# Nanobody mutations at a strand-and-loop site on a gp18 domain protein

The site posed a problem of mixed chemistry: hydrophobic side chains lay among polar groups and exposed backbone, so covering one kind of surface risked burying the other without a partner. The target was a cyanophage baseplate Pam3 plug gp18 domain-containing protein from Desulfosporosinus, possibly a single domain of it, and the binder was a nanobody. All structures and effects were computed from models of the interface, and none was measured.

Target sequence: MKIIPLTSAPYQSLTTTIPVDGKNLKLKLGISYNSAANYWTMSITDPSTSNLILDNIPLLTGGYPAADLLGQFKYLGLGSATIVNVGNSVMDSPDSTNLGTDFLLAWGDTIG

Starting nanobody: EVQLVESGGGLVQAGGSLRLSCVASGIITDDNTLAWYRQPPGNERDWVATILGDYTKYADSVKGRFTVSRDNAKNTLYLQMNSLEPEDTATYYCWDKNDNIWGQGTLVTVSS

Backbone model:
Amino acid sequence: MKIIPLTSAPYQSLTTTIPVDGKNLKLKLGISYNSAANYWTMSITDPSTSNLILDNIPLLTGGYPAADLLGQFKYLGLGSATIVNVGNSVMDSPDSTNLGTDFLLAWGDTIG
Amino acid sequence: EVQLVESGGGLVQAGGSLRLSCVASGIITDDNTLAWYRQPPGNERDWVATILGDYTKYADSVKGRFTVSRDNAKNTLYLQMNSLEPEDTATYYCWDKNDNIWGQGTLVTVSS
């Protein structure tokens, strides 16, 4: 399991290597805030080809049990990802100010 | 299902130190989100610290004085409390967020 180092910058992109199911996946993550709907979204791109793998993954559900953001996409072999509330926020998802502080993106082996 | 039991509480003079332990009856891993909360007399439970893998986060009131750690081989969560103040007097609880299981608490009293 790896914590992805995000911030509350409204548009951010990072390339990272994630250990998943015994392999290292190199992924380009795009993170943006939808201010009209007040939630964060994520895109996943293959950095070697620049091909978009997934788009518009909402970073919701910081509650119990945390939902697998990639649960419908197990066939892609990307593992499982969750939003974890590590602060004392009563919200179940990050707002525009607390991504990367109270709410963390955790990524690891496929669940289920 | 995990059961959690806190220990190490007691009476200590201001400026002193205590180490709290929280022993889990089941297996805990780096994937468990574990936390310490405290309930001062006559008040609600306040968040103290969280640990997830190598990630730690602290409430501002304890930052620099308290250290959370874990020993997965012993299924134990620790809270090292240094430079204790009378305001730290509380019942301290450990919490496993993944299973939503609370311990029974251990009382810490800091005398002036």

Numbering runs sequentially along each chain. All mutations were in the nanobody, and each round began from the best design so far, called the template.

## CDR2 and the flanking loops

Round 1 introduced Y55R in CDR2, where the tyrosine had packed against target V86 and L104. Its predicted effect was to reduce binding. The variant could not be placed reliably on the target, perhaps because a flexible, charged side chain made a poor cover for these hydrophobic residues.

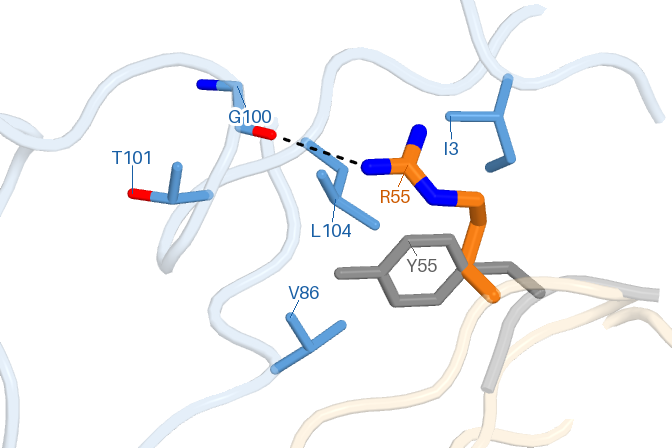
Y55R near target I3, V86, G100, T101 and L104, with the old side chain in gray, the new one in orange and target residues in blue. Each close-up shows one of several predicted models, with close polar atoms joined by dashes; the description keeps to bonds found in a majority of the models.

Round 2 tested T50S/N98K. In CDR2, T50 had packed on target V86 and hydrogen-bonded to its backbone, while N98 in CDR3 had made a backbone hydrogen bond to target Y64. After these mutations, predicted affinity was lower. The binding geometry was uncertain, and either the loss of threonine's methyl group or the added charge could have been responsible.

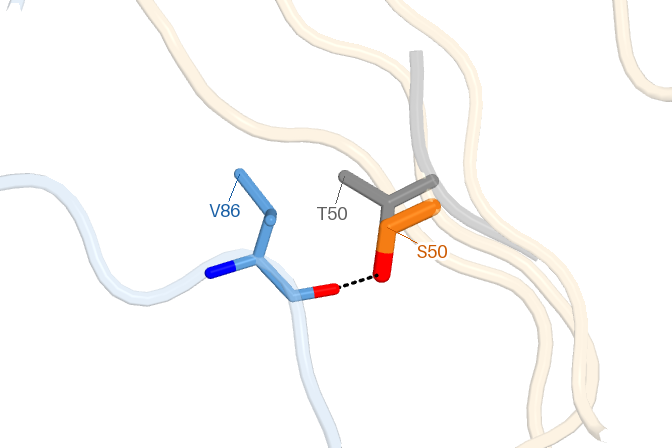
T50S beside target V86.

Round 3 paired D30E with Y55R. D30 in CDR1 had only grazed target M1, and Y55 had covered target V86 and L104. The binder bearing both was predicted to engage less tightly than the template, and it had no dependable pose. Since Y55R had behaved similarly alone, little could be inferred about the glutamate.

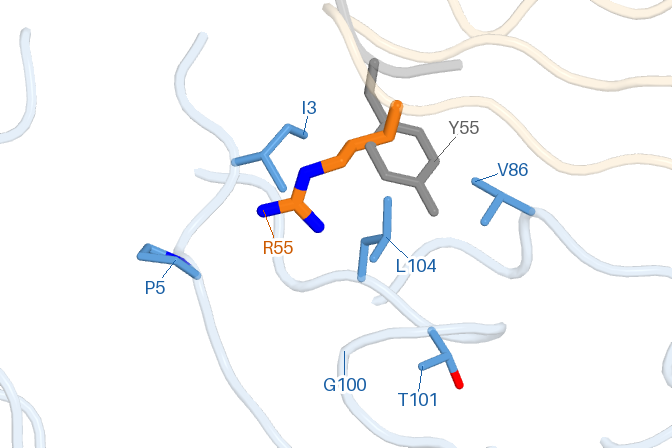
Y55R with target I3, P5, V86, G100, T101 and L104.

Round 4 made L52E/N98D, replacing a CDR2 leucine that rested on target M1, I3 and V84 and the asparagine bonded to target Y64. Applied to the template, the pair disfavored predicted binding. No trustworthy arrangement emerged. Burying a carboxylate among hydrophobic side chains would be costly, although N98D may also have contributed.

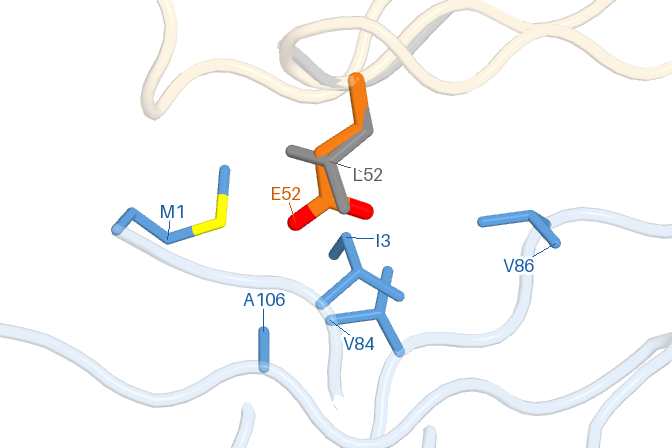
L52E, overlaid on the template's pose, with target M1, I3, V84, V86 and A106.

## CDR1 and the edge of the site

Round 5 combined T33F, at a CDR1 residue that packed on target V84, with D99Y, at a CDR3 residue that brushed target Y64. The pair was computed to be affinity-reducing. Its placement was doubtful; the larger rings may have crowded the interface, but neither was tested alone. The starting nanobody remained the template.

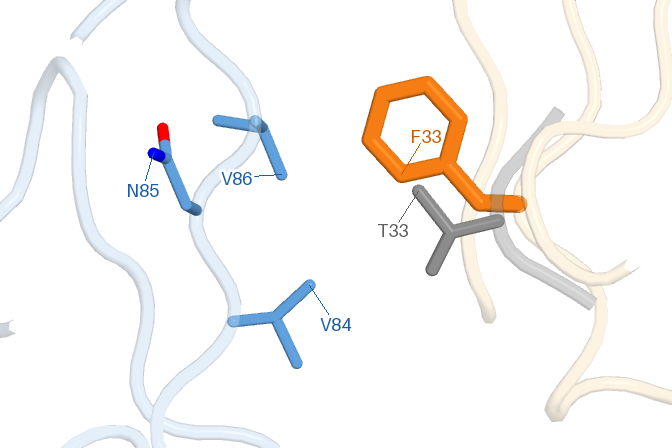
T33F near target V84, N85 and V86.

Round 6 introduced D30P at the aspartate that grazed target M1. Predicted binding improved, and this variant became the template. The proline made no lasting contact itself, but nanobody D31 now packed on target M1, and nanobody K57 formed a salt bridge with target D102. Proline restricts the backbone, so it may have acted indirectly by steadying CDR1.

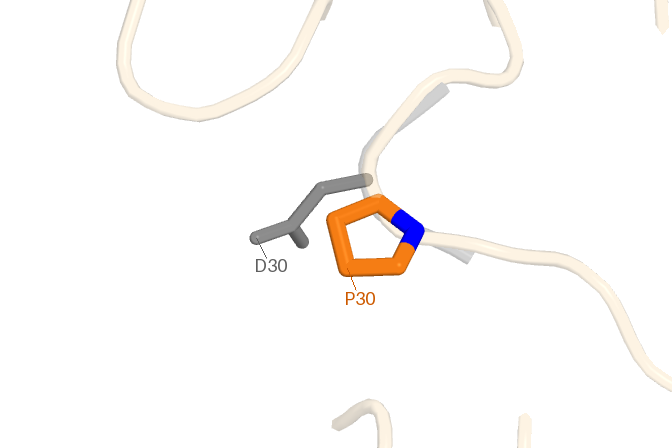
D30P, with no target residue close enough to be drawn.

## CDR2 over the hydrophobic patch

Round 7 tested Y55P at the tyrosine lying on target V86 and L104. Its effect was to reduce predicted binding sharply, and the complex could not be modelled with confidence. Proline lacked the reach of the aromatic side chain and may also have distorted CDR2.

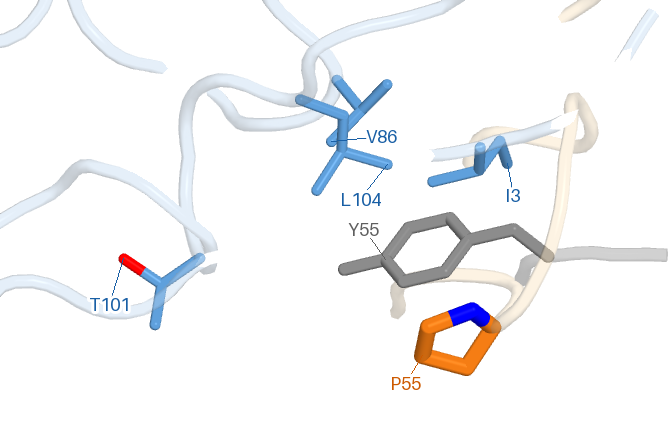
Y55P, overlaid on the template's pose, with target I3, V86, T101 and L104.

Round 8 changed the same tyrosine with Y55H. Afterwards, predicted affinity was about the same, and the template was retained. The histidine packed on target I3 and L104, while nanobody L52 picked up target V86 and nanobody K57 packed against target D102. A smaller aromatic ring apparently sufficed.

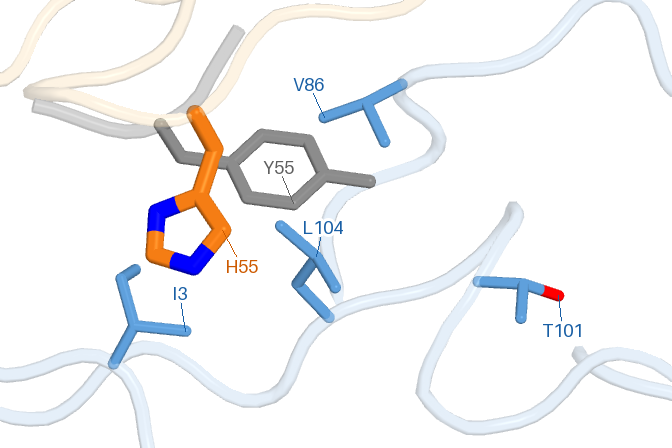
Y55H with target I3, V86, T101 and L104.

Round 9 made L52I at the leucine contacting target M1, I3 and V84. This binder was expected to engage less tightly than the template. Isoleucine touched the same residues, and nanobody K57 even gained a hydrogen bond to the backbone of target T101, so the contacts did not explain the decline. Branching closer to the backbone may have fitted less well.

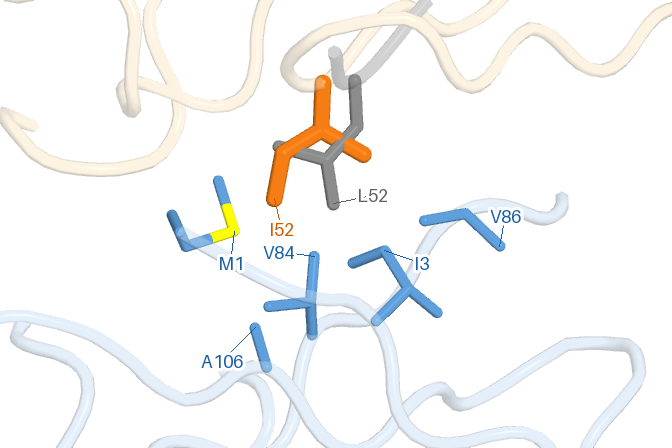
L52I among target M1, I3, V84, V86 and A106.

Round 10 introduced Y55L, placing an aliphatic side chain where tyrosine had met target V86 and L104. Applied to the template, it disfavored predicted binding and left the pose uncertain. Taken with the arginine, proline and histidine variants, this suggested that a flat aromatic ring mattered more here than hydrophobicity alone.

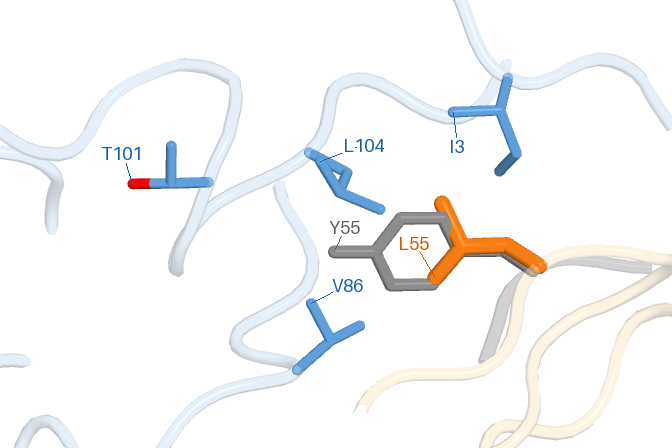
Y55L with target I3, V86, T101 and L104.

## The polar rim and CDR3

Round 11 tested K57L/D99L. K57 in CDR2 had packed on target V86 and G87 and paired with target D102, whereas D99 had lightly touched target Y64. The combination was computed to be strongly affinity-reducing, with no reliable pose. Leucine could offer the target's carboxylate no polar partner, a plausible but unisolated cause.

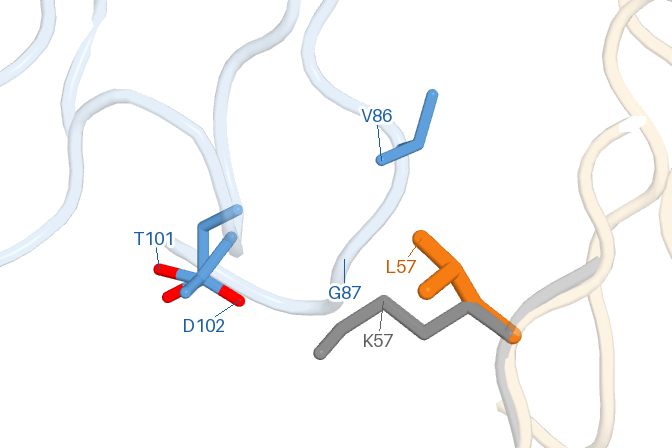
K57L, overlaid on the template's pose, with target V86, G87, T101 and D102.

Round 12 made D31L/K57L, replacing the aspartate that packed on target M1 and the lysine paired with target D102. When both were introduced, predicted binding weakened. The placement was again uncertain. The shared K57L pointed toward a need for polarity at that position, though D31L could have carried its own cost.

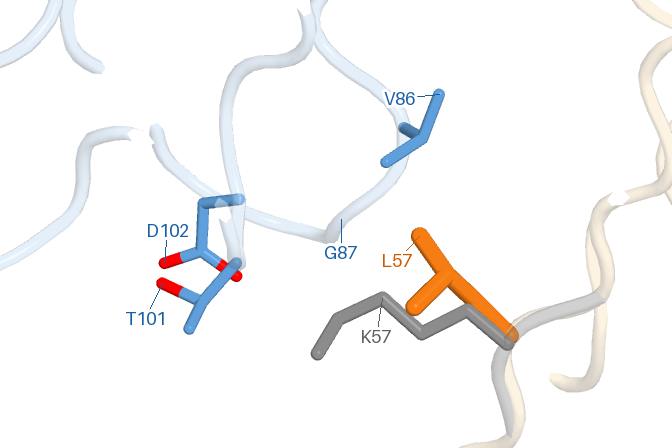
K57L, superimposed on the template's pose, beside target V86, G87, T101 and D102.

Round 13 combined Y55R with N100P. Y55 had rested on target V86 and L104, and N100 in CDR3 on target Y64. The predicted effect was a large loss of binding, and no convincing complex was obtained. Arginine again removed the aromatic ring, and proline may have added strain in CDR3.

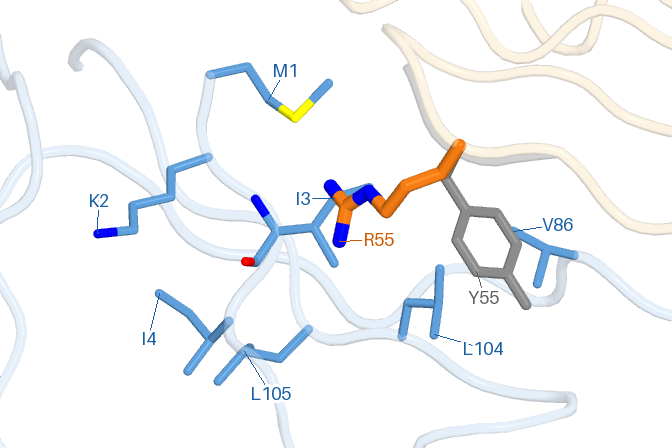
Y55R, overlaid on the template's pose, with target M1, K2, I3, I4, V86, L104 and L105.

Round 14 tested N98S/D99G, at CDR3 residues that only skimmed target Y64 in this template. After the change, predicted affinity was lower and the geometry unresolved. Such faint contacts hardly accounted for the loss, which may have reflected a looser loop.

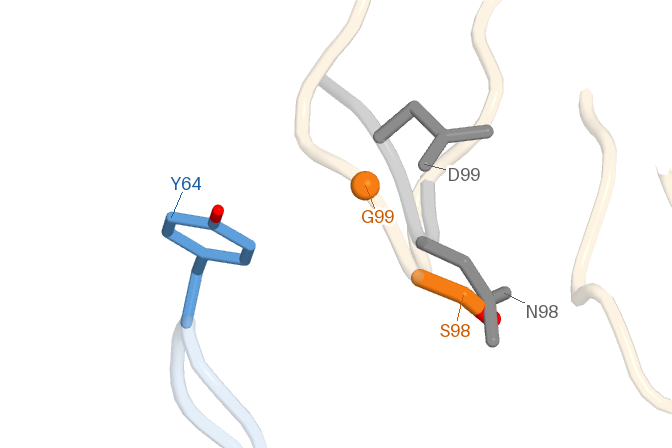
N98S/D99G near target Y64.

Round 15 made K57N/N100R. The lysine had contacted target V86, G87 and D102, and the asparagine had packed on target Y64. The binder bearing both was predicted to engage more tightly and became the template. N57 hydrogen-bonded to target D102 and the backbone of target V86, while R100 kept the packing on target Y64. Elsewhere, nanobody L52 reached target V86 and nanobody N98 regained its backbone bond to target Y64, but nanobody K97 lost a hydrogen bond to the backbone of target N85. A short amide may have suited the rim better than a flexible cation, although the mutations were not separated.

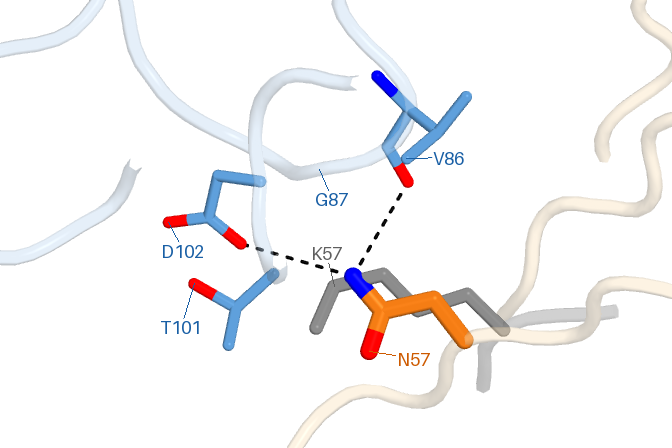
K57N with target V86, G87, T101 and D102.

## CDR2 and the target's N-terminus

Round 16 introduced G53Q/Y55H. G53 had made no stable contact, while Y55 in this template packed on target V86 and L104 and hydrogen-bonded to the backbone of target T101. The pair strongly favored predicted binding and was retained. Q53 hydrogen-bonded to the backbone of target M1 and packed on target I3, and H55 preserved the tyrosine's contacts. Nanobody K97 recovered its bond to target N85, while nanobody T33 lost its packing on target V84. The earlier neutrality of Y55H suggested that the glutamine's added reach mattered, but neither mutation was tested alone on this template.

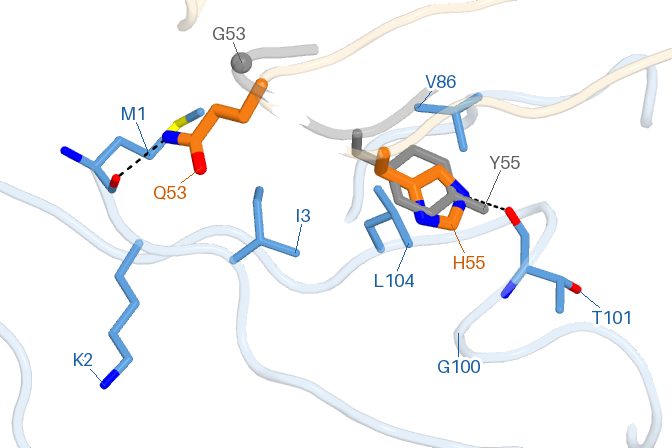
G53Q/Y55H with target M1, K2, I3, V86, G100, T101 and L104.

## The assembled interface

The best design carried D30P/G53Q/Y55H/K57N/N100R. Its interface was modelled with confidence, and its predicted binding was far better than that of the starting nanobody.

Final nanobody: EVQLVESGGGLVQAGGSLRLSCVASGIITPDNTLAWYRQPPGNERDWVATILQDHTNYADSVKGRFTVSRDNAKNTLYLQMNSLEPEDTATYYCWDKNDRIWGQGTLVTVSS

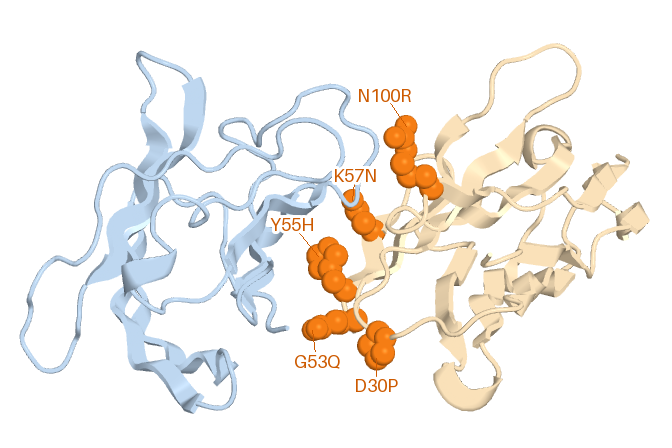
The final complex, with the target in pale blue, the nanobody in pale orange and side chains that differ from the start as orange spheres.

The predictions favored a CDR2 that covered the target's hydrophobic I3, V84, V86 and L104, using leucine at nanobody position 52 and an aromatic ring, tyrosine or histidine, at 55. Around this core, they favored neutral polar side chains able to reach the target's backbone: nanobody T50 and N57 to target V86, and nanobody Q53 to target M1. Position 57 also supplied a partner for target D102. At the margins, nanobody W47 lay on target G87 and N88, nanobody K97 bonded to target N85, and nanobody N98 and R100 met target Y64, while proline at 30 appeared to help indirectly.

The clearest choices to avoid, on these predictions, were arginine, leucine or proline at nanobody position 55 and isoleucine at 52. Glutamate at 52, leucine at 57 and substitutions at 98 or 99 also fared poorly, but were seen only alongside other mutations.